The target is a DUF982 domain-containing protein from Phyllobacterium.

Target sequence: MNTAAAMRKLSFPYVTIETGRTGTLRNITCVEEAFEWLTLYWPKQYRGARWSMAHQACIDATNRKASVTSVQKAFIEAAKEAGIYFNQQKFPVRT

Starting binder sequence: MSEEMKKELEEVLKFMEKKKNKPSKEEIAKLSNKIFKLIMKIIKELDSGDVSKKEAEELEEILKQFVRIILKLREMMEEKEEKANQ

Backbone model:
């Protein structure tokens, strides 16, 4: 823990997404990272309703109008909609 | 649309420079919401498929700048919260 009042990220329990053609896994750990991914790196064909909700939730959280937990949940739904959500239990069970 | 968004970016940067050390929490939130609406307009235009490669590259650069500004505004909001609690 920092000894002074220091700025901290709006952190949530990480959400893993599968990115790129090789399936590289990335852990998204905070509202800031989620916002960057939703805005800059999201697959164009999957910018649907869940993506829009997650995108708005990020802004609401930065303005103190939504919880980081609500962002995490919305981001998971957006990732599922885009087919990039990684659930580690799925991979161990696939065979 | 890139010319319109360049003007919007210039206006935001001018406001940020004029207020860079002292915007109120309300000003930060209002600007964040304005920028978010501009971000959504850019994304909608990029997704329309009616944008040339040159215009898309220009809009994507503007989009990156708006994201950086949103994150800066979040840092400023957090600094005000910490000062209020000290």
């Amino acid at each position: 823990m920092n000894t002074a009042a220091a700025m901290r990220k709006l952190s949530f329990p990480y959400v893993t997404i599968e990115t790129g053609r090789t399936g590289t896994l990335r852990n998204i750990t905070c509202v800031e990272e989620a916002f960057e991914w939703l805005t800059l790196y999201w697959p164009k064909q999957y910018r649907g309703a869940r993506w829009s909700m997650a995108h708005q939730a990020c802004i609401d959280a930065t303005n103190r109008k939504a919880s980081v937990t609500s962002v995490q949940k919305a981001f998971i739904e957006a990732a599922k909609e885009a087919g990039i959500y990684f659930n580690q239990q799925k991979f161990p069970v696939r065979t | 649309m890139s010319e319109e968004m360049k003007k919007e970016l210039e206006e935001v940067l001018k406001f940020m420079e004029k207020k860079k050390n002292k915007p109120s929490k309300e000003e930060i939130a209002k600007l964040s919401n304005k920028i978010f609406k501009l971000i959504m307009k850019i994304i909608k235009e990029l997704d329309s498929g009616d944008v040339s490669k040159k215009e898309a590259e220009e809009l994507e650069e503007i989009l990156k700048q708006f994201v950086r500004i949103i994150l800066k505004l979040r840092e400023m909001m957090e600094e005000k919260e910490e000062k209020a609690n000290q």

All structures, and all gains, losses and neutral effects described here, are computed estimates rather than measurements.

The first round makes the substitution R74K in the binder's third helix, and binding to the target probably persists unchanged. Arg74 forms a salt bridge with target Glu32, hydrogen-bonds to the backbone of target Arg8, and lies against target Leu10 and Thr62. Lysine gives up the hydrogen bond and Leu10 but keeps Thr62 and the salt bridge, which suggests that either positive side chain can serve. The starting design remains the parent, the best design so far.

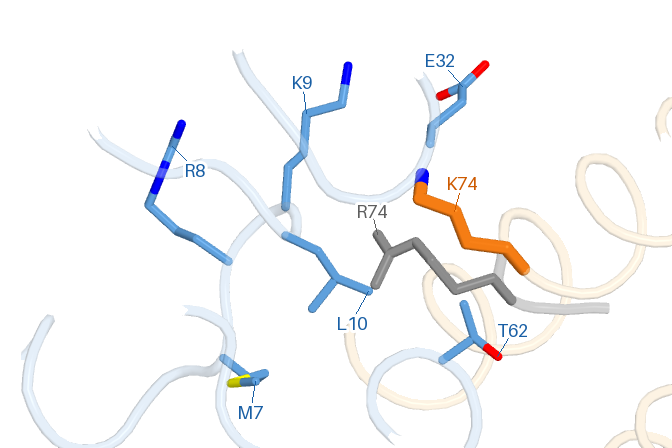
R74K near target Arg8, Leu10, Glu32 and Thr62, with the old side chain in gray, the new one in orange and target residues in blue. Only one of the repeated predictions is pictured each time, with dashes for its possible hydrogen bonds; a bond that most other predictions lack is treated as absent in the text.

S32T in the binder's second helix, when compared with the parent, produces tighter predicted binding. Ser32 only grazes target Asn63, whereas threonine reaches target Ile59. Its added methyl group plausibly supplies a small nonpolar surface suited to that isoleucine. Binder Ile39 also comes into contact with target Phe35. This variant becomes the parent.

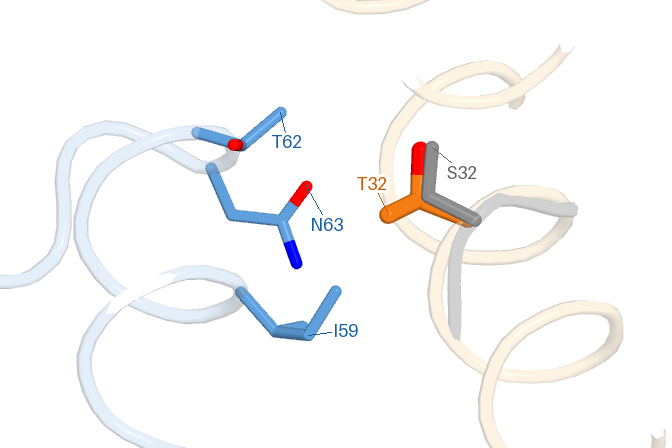
S32T with target Ile59, Thr62 and Asn63.

E78Q, in the third helix, is predicted to improve binding. Glu78 forms a salt bridge with target Arg64. Glutamine instead rests against target Arg8 and hydrogen-bonds to its backbone, while binder Val67 gains a contact with target Glu36. The neutral amide, which can donate as well as accept hydrogen bonds, may suit this loop better than a carboxylate. The substitution is carried forward.

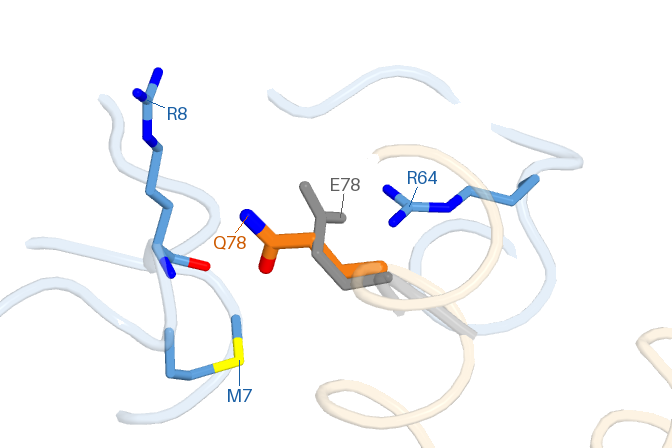
E78Q with target Met7, Arg8 and Arg64.

For the I39V variant, binding probably deteriorates sharply. Ile39, in the second helix, touches target Phe35. Valine keeps that contact and adds target Thr39, but the binder shifts: its Phe36 moves from target His55 and Gln56 toward Cys58 and Thr62, and its Thr32 leaves target Ile59. The extra carbon of isoleucine may help hold the helix in position. The parent is retained.

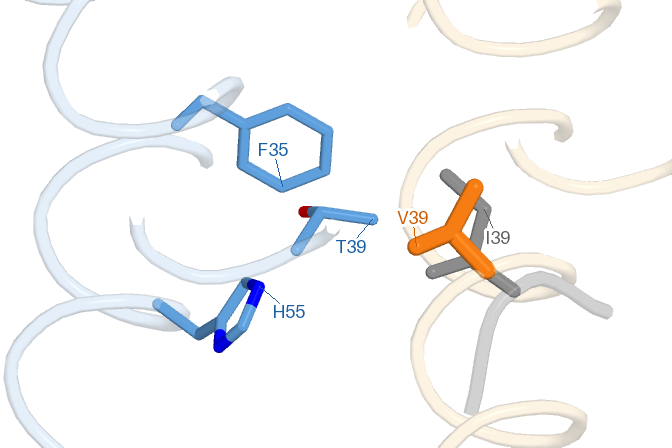
I39V with target Phe35, Thr39 and His55.

F36H, in the same helix, gives computed binding about equivalent to the parent's. Phe36 lies against target Phe35, His55, Gln56 and Ile59. Histidine keeps Gln56 and Ile59 and forms a hydrogen bond to His55, although both it and binder Ile39 lose touch with target Phe35. The polar interaction may compensate for the reduced hydrophobic contact. Phe36 stays.

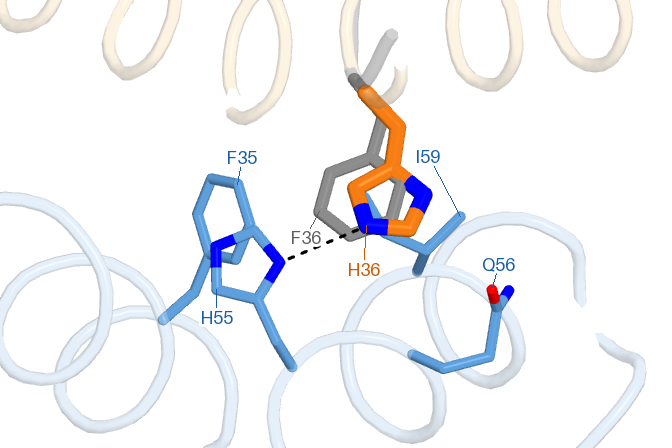
F36H with target Phe35, His55, Gln56 and Ile59.

A29S has essentially no effect on predicted binding. Ala29, earlier in the second helix, only brushes target Asn63, and serine forms a hydrogen bond to it. Such a bond at the edge of an interface may gain little over bonding to water. The substitution is not kept.

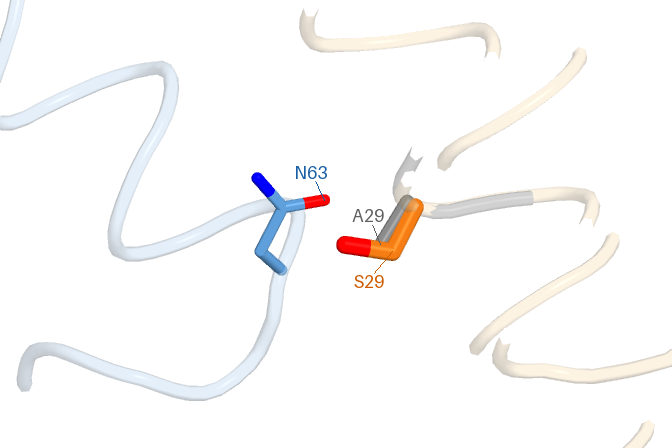
A29S with target Asn63.

For the L63Y variant, binding is expected to deteriorate greatly. Leu63, in the third helix, sits against target Thr39 and Leu40. The variant docks differently, with tyrosine hydrogen-bonded to target Thr62 and touching target Asn63. The large, polar-tipped ring probably does not fit the space that leucine fills, and its new contacts reflect a relocated binder. The parent stands.

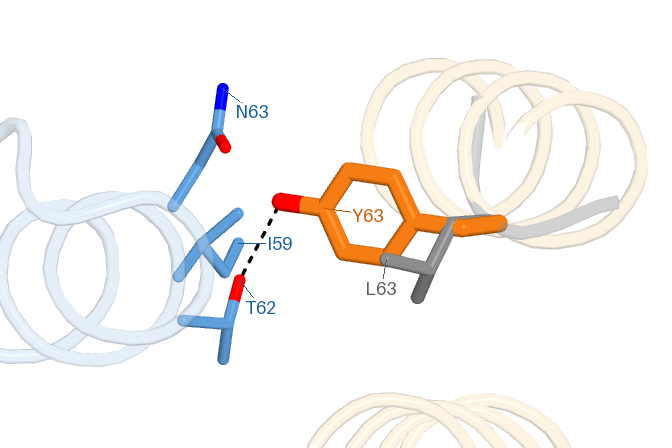
L63Y with target Ile59, Thr62 and Asn63, the parent superposed on the variant's pose.

L63A, set against the same parent, produces much looser predicted binding. The variant has no reliably modelled placement, so no new contacts can be assigned. Alanine is presumably too short to cover target Thr39 and Leu40. Together with the tyrosine result, this points to a site that needs a nonpolar side chain of closely matched size. Leu63 is retained.

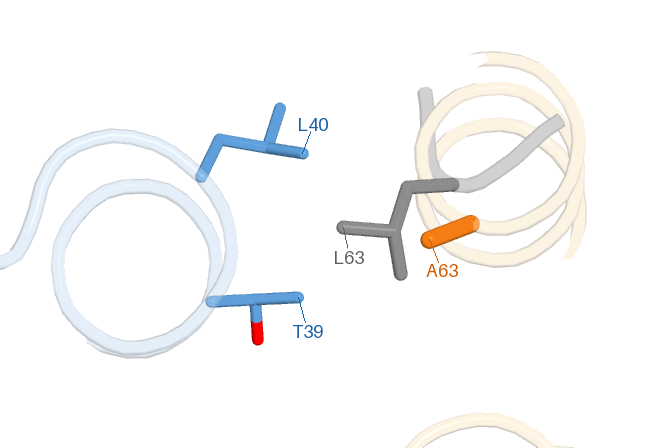
L63A with target Thr39 and Leu40.

I43V is predicted to weaken binding substantially. Ile43, in the second helix, contacts target Arg47 and Trp51, whereas valine reaches only Trp51. Binder Met40 gains target His55, but binder Phe36 leaves target His55 and Gln56 for Thr62, and binder Thr32 loses target Ile59. The changes resemble those of I39V, again suggesting that a full-length isoleucine helps seat this helix. The parent is unchanged.

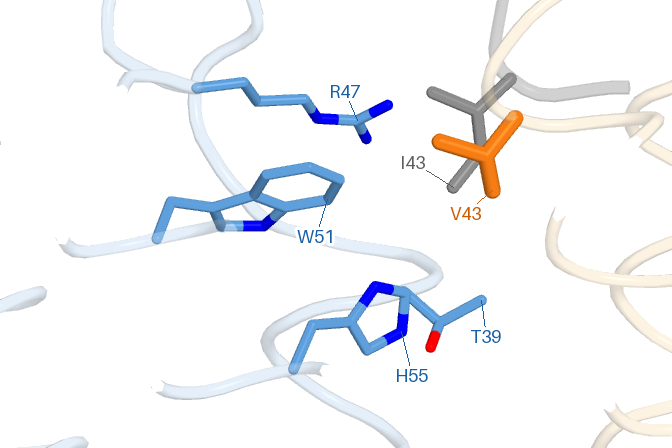
I43V with target Thr39, Arg47, Trp51 and His55.

For the variant combining T32L, I43Q and E81D, binding probably deteriorates severely. The binder takes up another orientation. Position 32 exchanges target Ile59 and Asn63 for Thr39, and position 43 leaves target Arg47 and Trp51 to hydrogen-bond with the backbone of Thr62. Position 81, in the third helix, moves its salt bridge from target Arg64 to Arg47. A polar residue at 43 is a plausible cause, given that position's sensitivity, but the three effects cannot be separated. None is kept.

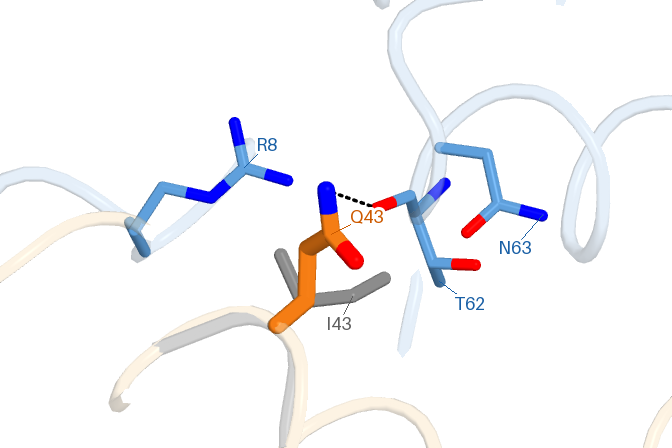
I43Q with target Arg8, Thr62 and Asn63, the parent superposed on the variant's pose.

D47W produces far looser computed binding than the parent. Asp47, in the second helix, forms a salt bridge with target Arg47 and meets target Lys44 through a contact and a backbone hydrogen bond. The variant cannot be placed on the target with confidence. Tryptophan removes the negative charge facing this basic loop and adds considerable bulk, and either could be responsible. Asp47 stays.

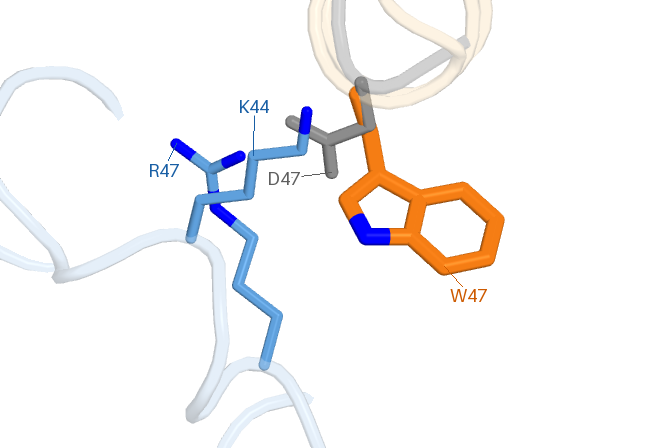
D47W with target Lys44 and Arg47, the variant superposed on the parent's pose.

I70F weakens predicted binding. Ile70, in the third helix, touches both target Phe35 and Ile59, while phenylalanine touches only Phe35. Its neighbors also lose interactions: binder Val67 with target Phe35, binder Leu71 with target Glu36, and binder Arg74 with the backbone of target Arg8. The rigid ring may crowd the site and ease the helix away. The substitution is dropped.

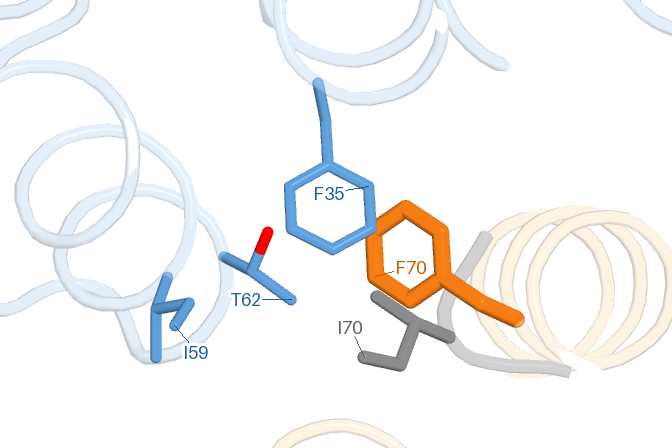
I70F with target Phe35, Ile59 and Thr62.

With R74E, E75D and M77E together in the third helix, binding probably deteriorates markedly. No dependable arrangement of the complex emerges. In the parent, Arg74 pairs with target Glu32, Met77 lies against target Arg64, and Glu75 has no lasting target contact. Charge reversal at 74 would turn attraction to Glu32 into repulsion, a likely contributor that this round does not isolate. The parent is retained.

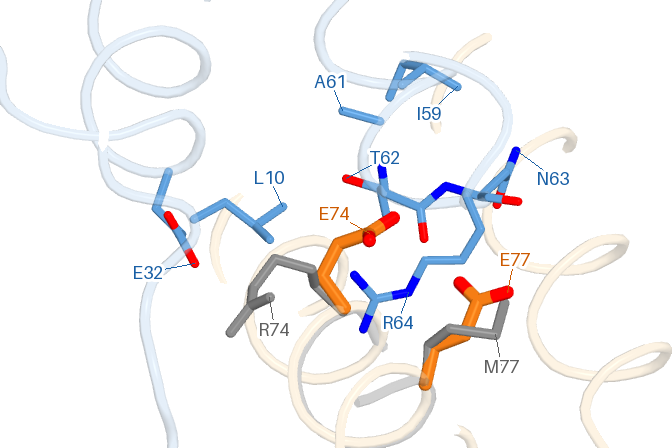
R74E and M77E with target Leu10, Glu32, Thr62 and Arg64, the variant superposed on the parent's pose.

The combination of V51G, R74K and E81V, compared with the parent, produces tighter predicted binding. Position 51, in a binder loop, has no persistent target contact before or after. Lys74 here preserves all of arginine's interactions, including the salt bridge to target Glu32 and the hydrogen bond to the backbone of target Arg8. Val81 still touches target Arg64 but gives up the salt bridge, and binder Val67 loses target Glu36. These contacts do not explain the gain, and no single substitution can be credited. All three pass into the new parent.

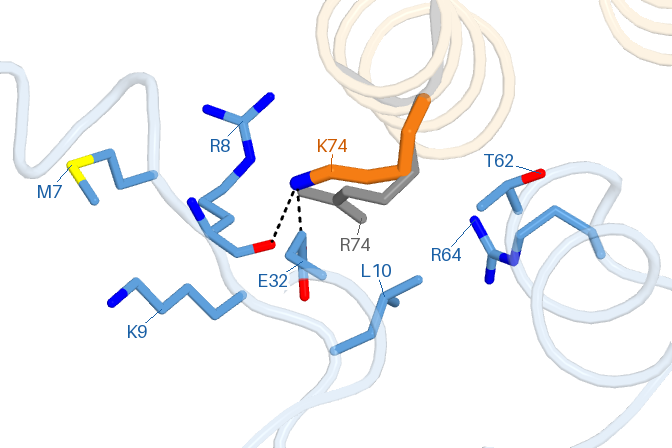
R74K with target Arg8, Leu10, Glu32, Thr62 and Arg64.

D47G, K74L and V81H together are predicted to weaken binding greatly. Gly47 loses target Lys44 and Arg47, Leu74 keeps only an uncharged contact with target Glu32, and His81 leaves target Arg64. The binder shifts, its Ala29 and Thr32 losing their target contacts while its Glu60 pairs with target Lys44. Removing the salt bridges at both 47 and 74 plausibly unsettles the interface, though the individual costs are unknown. The variant is set aside.

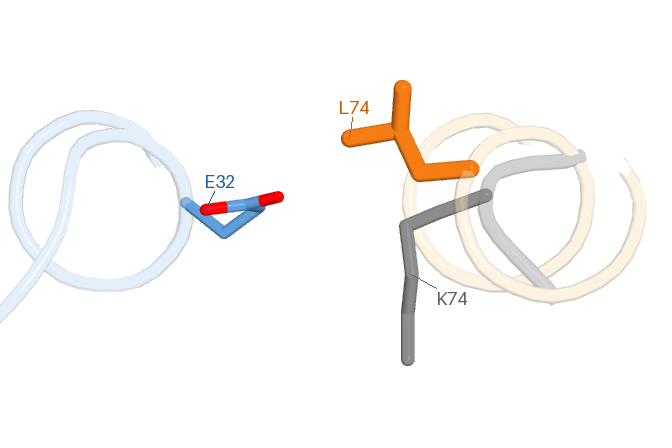
K74L with target Glu32, the parent superposed on the variant's pose.

For the G51I variant, binding probably remains about the same. Neither residue makes sustained contact with the target from this binder loop. Tolerance of isoleucine, which is branched like the original valine, suggests that glycine is not the main source of the parent's earlier gain. Gly51 stays.

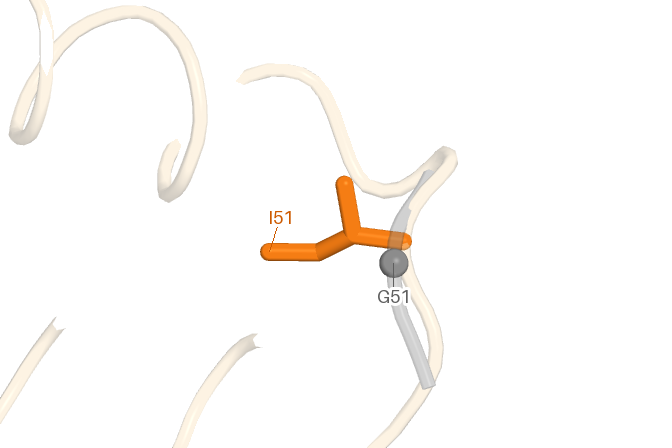
G51I, with no target residue close enough to be drawn.

I43V, L63V and E79K together produce much looser modelled binding than the parent. The variant's position on the target is left uncertain. In the parent, Ile43 contacts target Thr39, Arg47 and Trp51, Leu63 contacts target Thr39 and Leu40, and Glu79 only skims target Arg8. Two side chains around target Thr39 are thus shortened at once. I43V alone is strongly unfavorable in an earlier parent and may suffice to explain the result. None of the three is adopted.

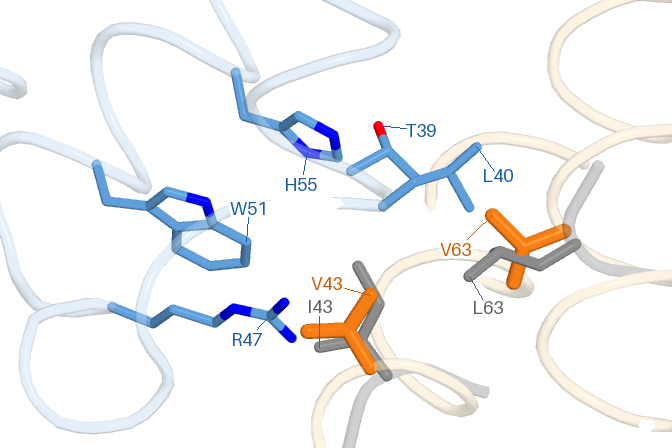
I43V and L63V with target Thr39, Leu40, Arg47, Trp51 and His55.

Q78Y has no appreciable effect on predicted binding. Gln78 hydrogen-bonds to the backbone of target Arg8. Tyrosine instead bonds to the backbone of target Ala61 and lies against target Leu10, Thr62 and Arg64, while binder Ile39 loses target Phe35. The gains and losses appear to balance, suggesting that either neutral hydrogen-bonding residue is acceptable. The parent is retained.

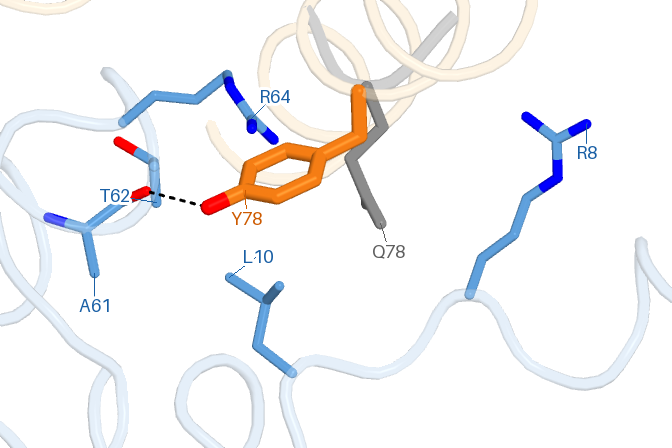
Q78Y with target Arg8, Leu10, Ala61, Thr62 and Arg64.

The best design overall carries S32T, V51G, R74K, E78Q and E81V. It is predicted to bind far better than the starting design, through a confidently modelled interface.

Final binder sequence: MSEEMKKELEEVLKFMEKKKNKPSKEEIAKLTNKIFKLIMKIIKELDSGDGSKKEAEELEEILKQFVRIILKLKEMMQEKVEKANQ

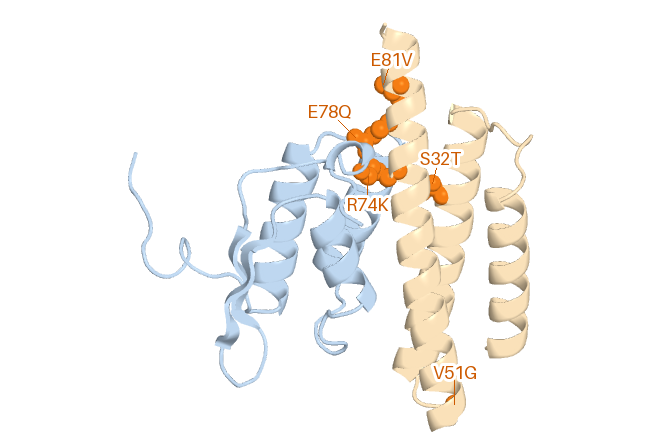
The whole final complex, with the target in pale blue, the binder in pale orange and side chains that differ from the start as orange spheres.

The predictions favor a binder whose second and third helices present closely fitted nonpolar side chains to target Phe35, Thr39, Leu40, Trp51 and Ile59. Binder Ile39, Ile43, Leu63 and Ile70 are each preferred to the replacements tried, and Met40, Val67 and Leu71, which were not varied, complete this surface. Binder position 36 accepts phenylalanine or histidine beside target His55, and position 32 favors threonine over serine near target Ile59.

Around this core, the predictions favor aspartate at binder position 47 facing target Lys44 and Arg47, and lysine or arginine at 74 facing target Glu32, although the charge at 74 was altered only alongside other substitutions. Position 78 suits a neutral residue that can hydrogen-bond to the target backbone, either glutamine or tyrosine. Positions 29 and 51 tolerate the alternatives tried, and the salt bridges to target Arg64 appear dispensable. The changes to avoid are shortening Ile39, Ile43 or Leu63, placing large aromatic rings at 47, 63 or 70, and probably removing or reversing the charges at 47 and 74.